Target, a DUF2917 domain-containing protein from Burkholderiales: MTSNQPFELPPGQALRLPTRPQALLQVLRGRVWLTCAGDLDDHFLSAGQQWPLGAAGVVIEADGPTPVQLRVAAQTGGRAEPVVPAAALSR

Starting nanobody (VHH): QVQLVESGGGLVQPGGSLRLSCAASGITSIPRTMGWYRQAPGKQRELVARSILLLPPVYADSVKGRFTISRDNDKSTVYLQMNSLKPEDTAVYYCNIRWRDPGGEGRQESWGQGTQVTVSS

Backbone model:
């Protein structure tokens, strides 16, 4: 599942993504409600944002009435850098 | 209409234990998140513990090792076992759930009315 194939997550379905070294969750369309293991806050990711899967697993759902389109991509050529809202990085 | 009923609060001496319960009714799905927050007079409400469906529970550093959260999804109930209580734990404890109706607008959130916990000699 690191083949860079996009997939959809319908509203109302929760998906657990385990820790994957050097992998990124990419949001291609829509908005994602993300809960990271060990975090006290929820995170919301919009299209074009990413979340590194190397530190901890996450549970995700669509945030809203429409499906989200996502991809789990392997980092190319080096370590992935977090692409998250500044508040989420303050942990 | 979603309703949350907290119970189990009270007065206890330092070092004692209490078990809080929060029963949710009027929900249509298993809540993604059920948790406990607390607020002492003059302070901001803070997260104490959170039970997250499919993930390990989360605890504030100040209660780690002393408090244990658990849930019973069949009863839509979340529990907080509080051991080794300290005067600093004195607060109103609030139940919180975050959930989503299938086909709904998105994440929903509800709060209980609170239960007082007082730790004093």
């Amino acid at each position: 599942m690191t083949s860079n194939q996009p997939f959809e997550l319908p509203p109302g379905q929760a998906l657990r993504l385990p820790t994957r070294p050097q992998a990124l969750l990419q949001v291609l369309r829509g908005r994602v409600w993300l809960t990271c293991a060990g975090d006290l806050d929820d995170h919301f990711l919009s299209a074009g944002q990413q979340w590194p899967l190397g530190a901890a697993g996450v549970v995700i759902e669509a945030d809203g009435p429409t499906p989200v389109q996502l991809r789990v991509a392997a980092q190319t050529g080096g370590r992935a850098e977090p692409v998250v809202p500044a508040a989420a990085l303050s942990r | 209409q979603v309703q949350l009923v907290e119970s189990g609060g009270g007065l206890v001496q330092p070092g004692g234990s209490l078990r809080l319960s929060c029963a949710a009714s009027g929900i249509t799905s298993i809540p993604r998140t059920m948790g406990w927050y607390r607020q002492a007079p003059g302070k901001q409400r803070e997260l104490v513990a959170r039970s997250i469906l499919l993930l390990p529970p989360v605890y504030a550093d100040s209660v780690k090792g002393r408090f244990t959260i658990s849930r019973d999804n069949d009863k839509s109930t979340v529990y907080l076992q509080m051991n080794s209580l300290k005067p600093e734990d004195t607060a109103v404890y609030y139940c919180n759930i975050r959930w989503r109706d299938p086909g709904g607008e998105g994440r929903q959130e509800s709060w209980g009315q609170g239960t007082q916990v007082t730790v004093s000699s």

The site centers on target strand residues W33, T35, F44, V59 and E61, flanked by an acidic loop from G38 to D42 and by loops around G12 and D63. The binder meets it with R32 in CDR1, R50, I52, L54, L55 and V58 in CDR2, R98, R100 and R107 in CDR3, and framework L47. Numbering is sequential along each chain, not by an antibody scheme, and all substitutions are in the binder. Structures and binding outcomes alike are computational estimates, with nothing measured.

The first variant, R32→F, replaces an arginine that lies against target W33 and V59, hydrogen-bonds to T35 and the V59 backbone, and forms a salt bridge with E61. It is predicted to bind worse than the starting design. No reliable pose emerges, but phenylalanine cannot supply those polar bonds, which may explain the loss.

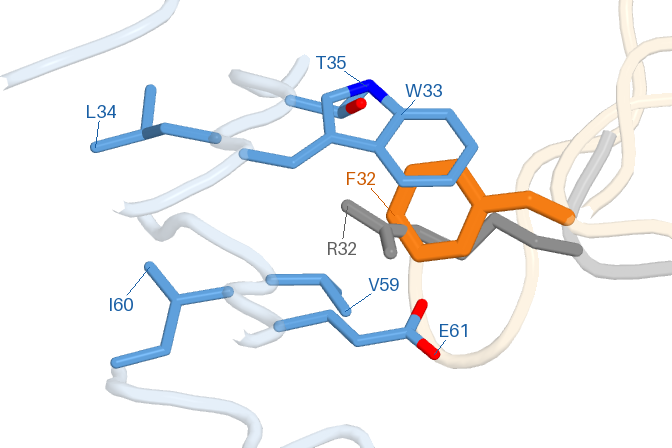
R32→F near target W33, T35, V59 and E61, with the old side chain gray, the new one orange and target residues blue. Throughout, dashed lines are the polar contacts of just the one model drawn; a bond that most other predictions lack is treated as absent in the text.

R50→L removes a salt bridge to target D42 and contacts with L40. Predicted affinity is about unchanged, and the starting sequence remains the working design. The pose is uncertain, though the outcome suggests that this charge is dispensable here.

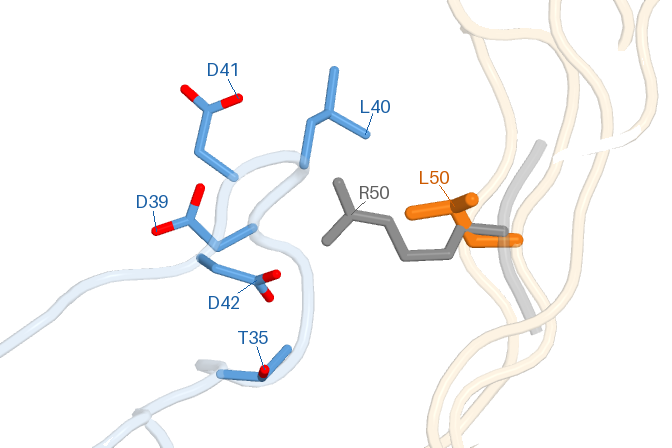
R50→L beside target L40, D41 and D42.

R32→Y puts tyrosine in place of the arginine bonded to target T35, V59 and E61. The variant scores below the working design and cannot be placed with confidence. A hydroxyl on a rigid ring seems a poor substitute for a flexible, positive hydrogen-bond donor.

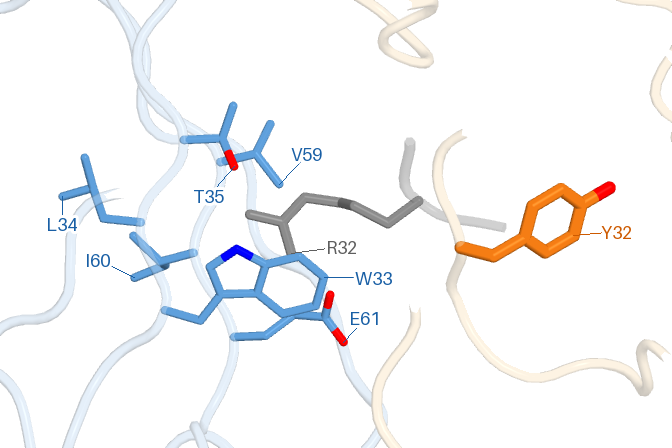
R32→Y, laid onto the earlier pose, near target W33, T35, V59 and E61.

Y59→E alters a CDR2 residue with no consistent target contact. The model finds little difference, and the substitution is not kept. There is no dependable pose to interpret.

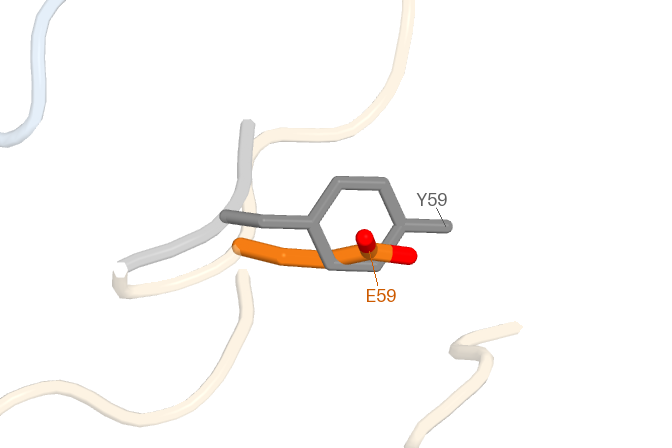
Y59→E, with no target residue close enough to draw.

R107→M replaces an arginine that rests on target W33 and F44 and pairs with D42. Predicted affinity increases, and this becomes the working design. Methionine keeps both aromatic contacts, and its backbone hydrogen-bonds to target D63. A flexible nonpolar side chain probably suits these rings well enough to outweigh the lost salt bridge.

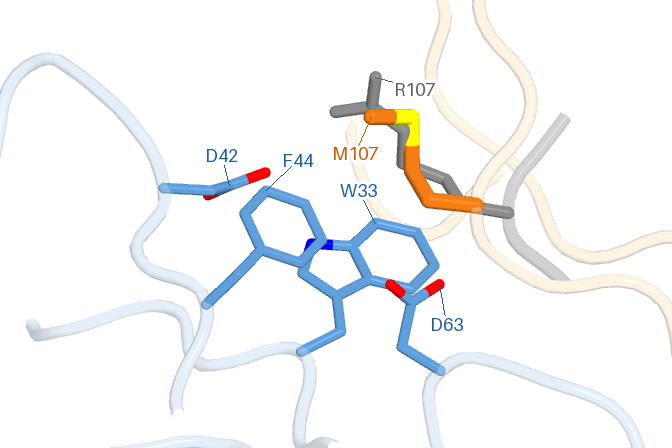
R107→M with target W33, D42, F44 and D63.

I52→Y enlarges a CDR2 side chain that sits against target T35. The variant is predicted to bind far worse. No reliable pose is found; the ring may be too large for the space isoleucine fills.

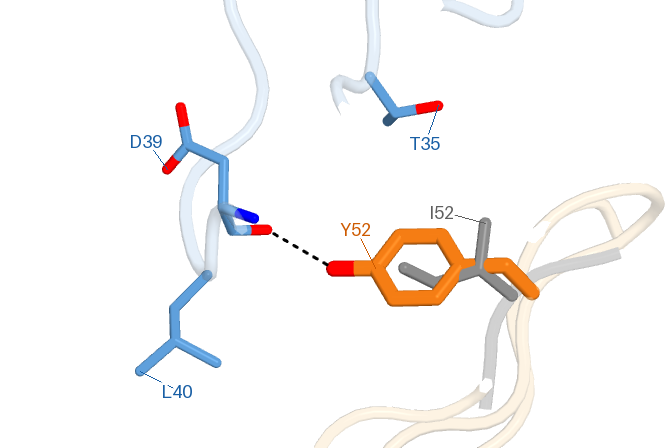
I52→Y near target T35, D39 and L40.

R32→K/E105→L changes the arginine engaging target W33, T35, V59 and E61, along with a CDR3 glutamate that grazes target G64. Together they are expected to hurt. K32 hydrogen-bonds to target T35 and the W33 and V59 backbones but lacks the E61 salt bridge, while L105 only brushes target D63. Binder R100 also loses its bond to the target G64 backbone. Either loss could matter, and neither substitution can be blamed alone.

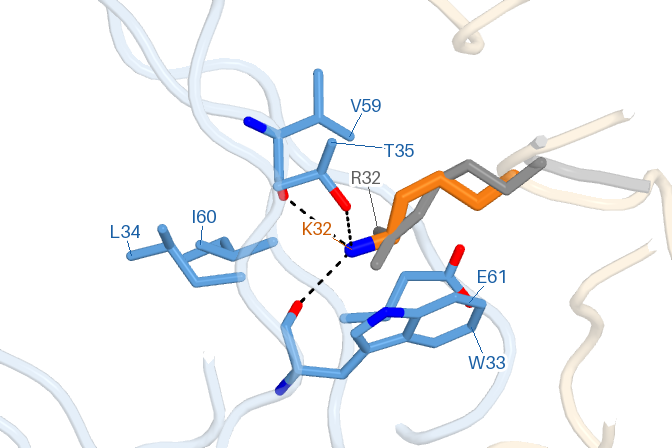
R32→K among target W33, T35, V59 and E61.

R50→Q/L54→I alters two CDR2 residues. In the working design, R50 bonds to the target D39 and D41 backbones and pairs with D42, while L54 touches target V59. Predicted affinity decreases. The pose shifts, leaving Q50 barely reaching target L40 and bringing I54 and L55 against target R16. A looser hold on the acidic loop may contribute, but leucine was tolerated at position 50 earlier, so the cause is unresolved.

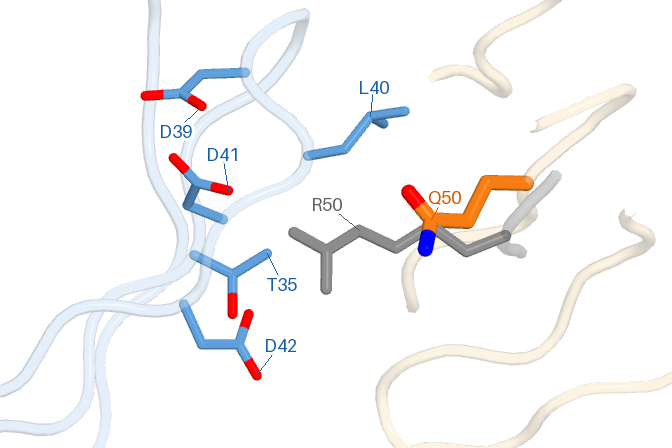
R50→Q beside target D39, L40, D41 and D42.

L55→R puts a charge where leucine covers target T35, A37 and V59. By the model, this variant is much less likely to bind. Its placement is uncertain, but a long cation is plausibly ill suited to this largely nonpolar patch near target R16.

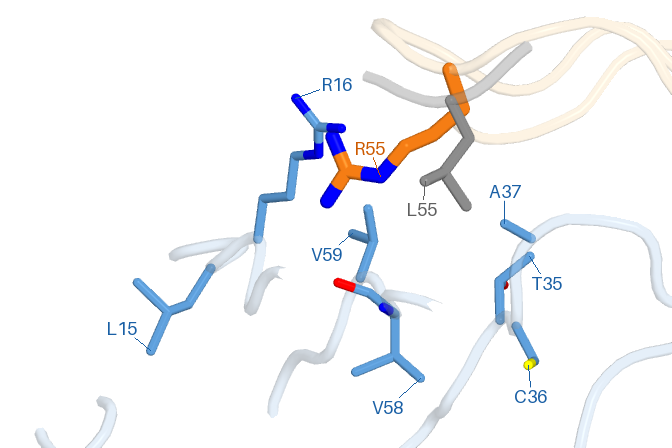
L55→R, laid onto the earlier pose, near target R16, T35, A37 and V59.

R100→T shortens a CDR3 residue that touches target P11, pairs with E61 and bonds to the G64 backbone. The variant is predicted to bind better and is carried forward. Threonine nestles against target W33 and E61 and hydrogen-bonds to the latter, while binder L54 gains contact with target R16. A compact polar group appears to fit here better than a long charged one.

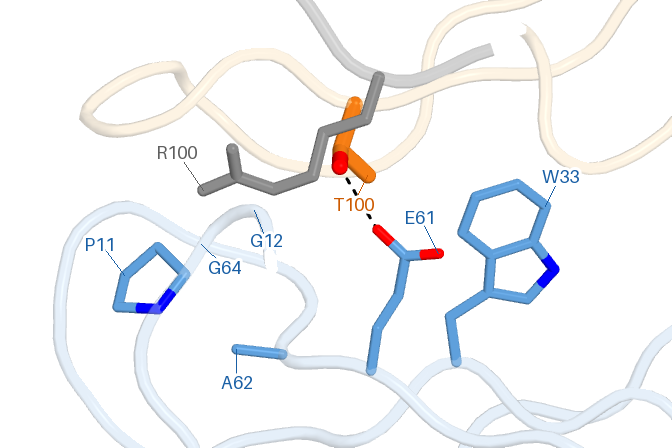
R100→T with target P11, W33, E61 and G64.

R32→K/E105→P replaces the arginine bonded to target W33, T35 and E61 and the glutamate that skims target D63 and G64. The pair scores above the working design and takes its place. K32 makes the same contacts as in the earlier lysine variant, P105 lightly touches target D63 to P65, and L54 loses contact with target V59. Proline may stiffen CDR3 while removing a negative charge near target D63. However, the two lysine variants differ at both 100 and 105, so no single substitution earns the credit.

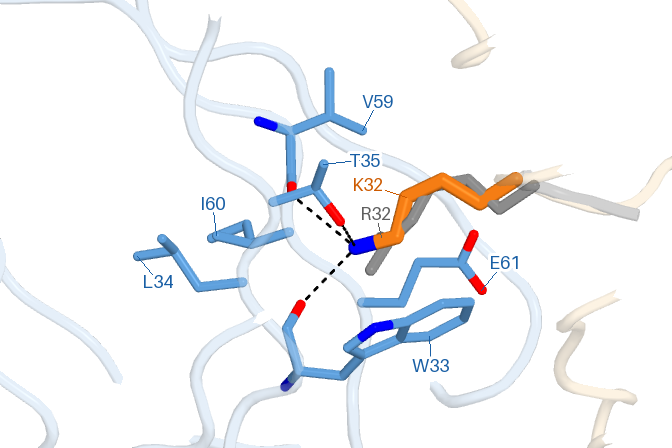
R32→K facing target W33, T35, V59 and E61.

K32→D reverses the charge of the residue that donates hydrogen bonds to target T35 and the W33 and V59 backbones. Predicted affinity decreases sharply, and the model settles on no clear pose. Aspartate is short, cannot donate those bonds, and is probably repelled by target E61.

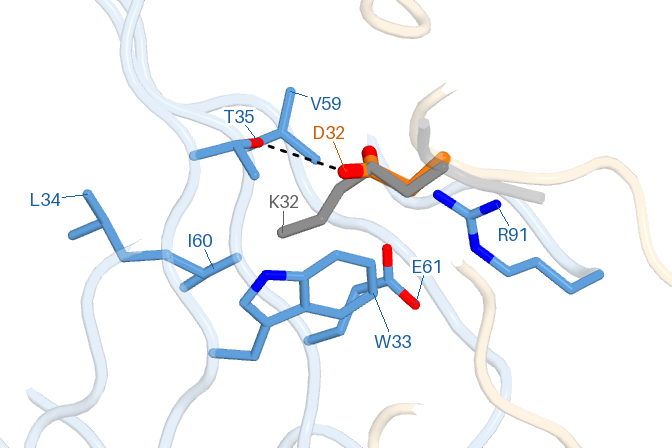
K32→D near target W33, T35, V59 and E61.

V58→S makes a CDR2 residue lying against target G38 small and polar. The variant scores about level with the working design, and valine stays. Serine hydrogen-bonds to the target A37 backbone, apparently an even trade for the lost packing.

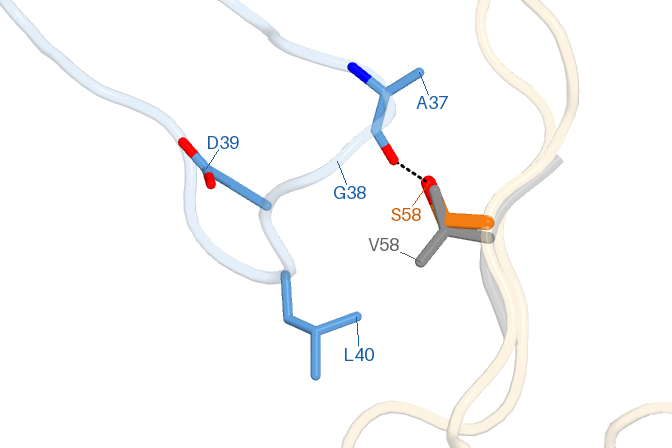
V58→S beside target A37, G38, D39 and L40.

I52→R/G106→R replaces the isoleucine on target T35 and a CDR3 glycine at the fringe of target A62 to G64. The combination is expected to hurt badly. R52 bonds to the target C36, A37 and D39 backbones, and R106 touches target D63 but approaches the like charge of target R31. Meanwhile K32 loses its bond to target T35, R50 its bond to target D39, and V58 its contact with target G38. Crowding and repulsion may outweigh the new bonds, though the two substitutions are not separated.

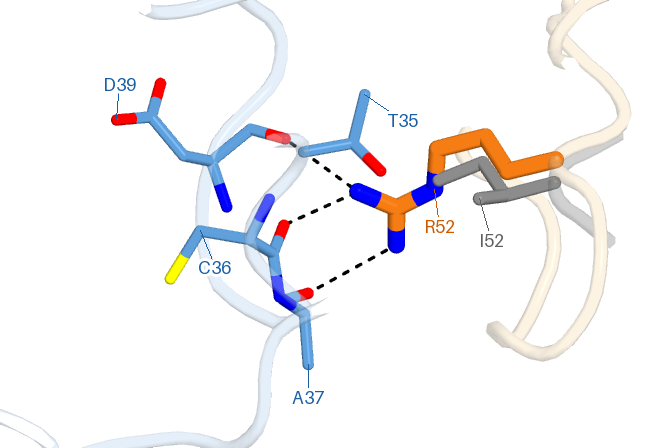
I52→R with target T35, C36, A37 and D39.

T100→R restores arginine where threonine touches target W33 and bonds to E61 and the G12 backbone. This variant scores far below the working design. Arginine reaches target P11, W33, E61, A62 and G64, yet makes neither of threonine's hydrogen bonds. As in the opposite substitution, close fit seems to count for more than reach.

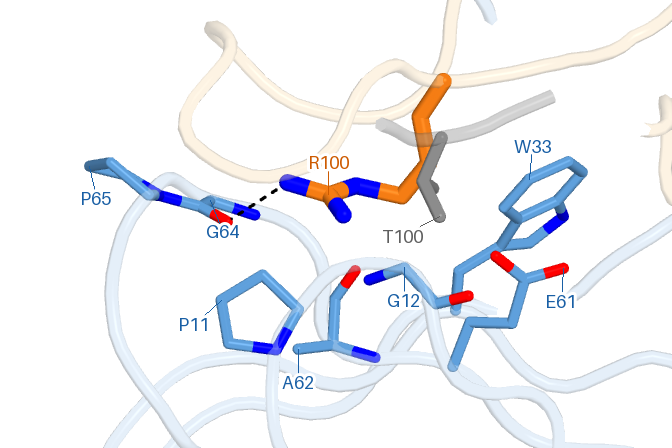
T100→R among target P11, W33, E61, A62 and G64.

R98→N shortens a CDR3 residue that leans on target W33 and pairs with D42. It is predicted to bind worse. Asparagine still touches W33, which points to the missing salt bridge as the likely cost.

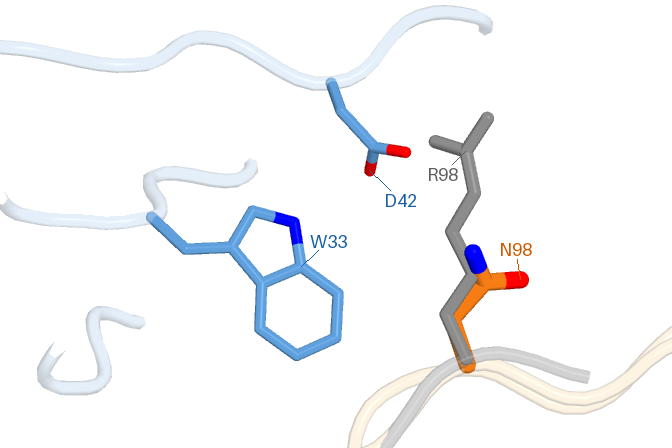
R98→N with target W33 and D42.

T100→E places an acid where threonine bonds to target E61 and the G12 backbone. The model rates the variant less likely to bind. Glutamate bonds to the target G64 backbone but sits close to the negative charges of E61 and D63, and binder K32 loses its packing against target T35. Charge repulsion is the probable reason.

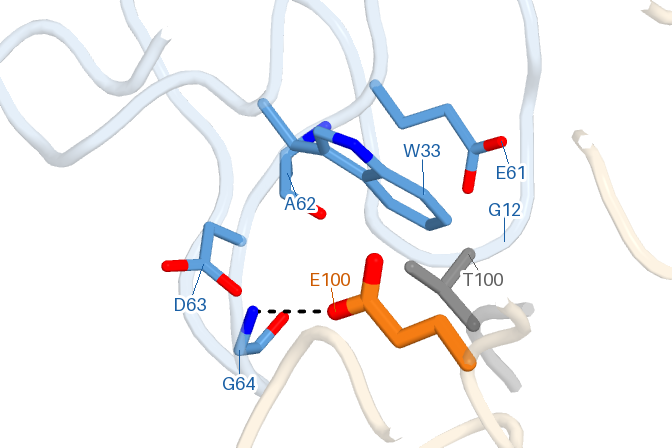
T100→E near target G12, E61, D63 and G64.

The best design carries R32→K/R100→T/E105→P/R107→M. It has a confidently modelled interface and is predicted to bind far better than the start.

Final nanobody: QVQLVESGGGLVQPGGSLRLSCAASGITSIPKTMGWYRQAPGKQRELVARSILLLPPVYADSVKGRFTISRDNDKSTVYLQMNSLKPEDTAVYYCNIRWTDPGGPGMQESWGQGTQVTVSS

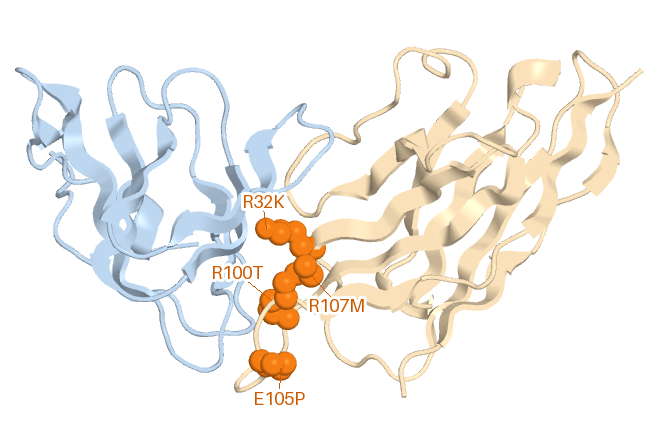
The final complex, with the target pale blue, the binder pale orange and the side chains that differ from the start as orange spheres.

Against this target, the predictions favor a binder that surrounds target W33 and complements the acids nearby. Binder position 32 is best served by a flexible, positive hydrogen-bond donor, 98 by an arginine reaching target D42, 100 by a small neutral residue such as threonine bonding to target E61, and 107 by a nonpolar chain such as methionine across target W33 and F44. Proline at 105 is supported only together with lysine at 32. In CDR2, the model favors keeping aliphatic residues at 52 and 55, over target T35, A37 and V59. R50 holds the acidic loop, although leucine was tolerated there in the starting design, and 58 accepts valine or serine. The predictions argue against aromatic or acidic residues at 32, bulky ones at 52, arginine at 55, and long side chains of either charge at 100.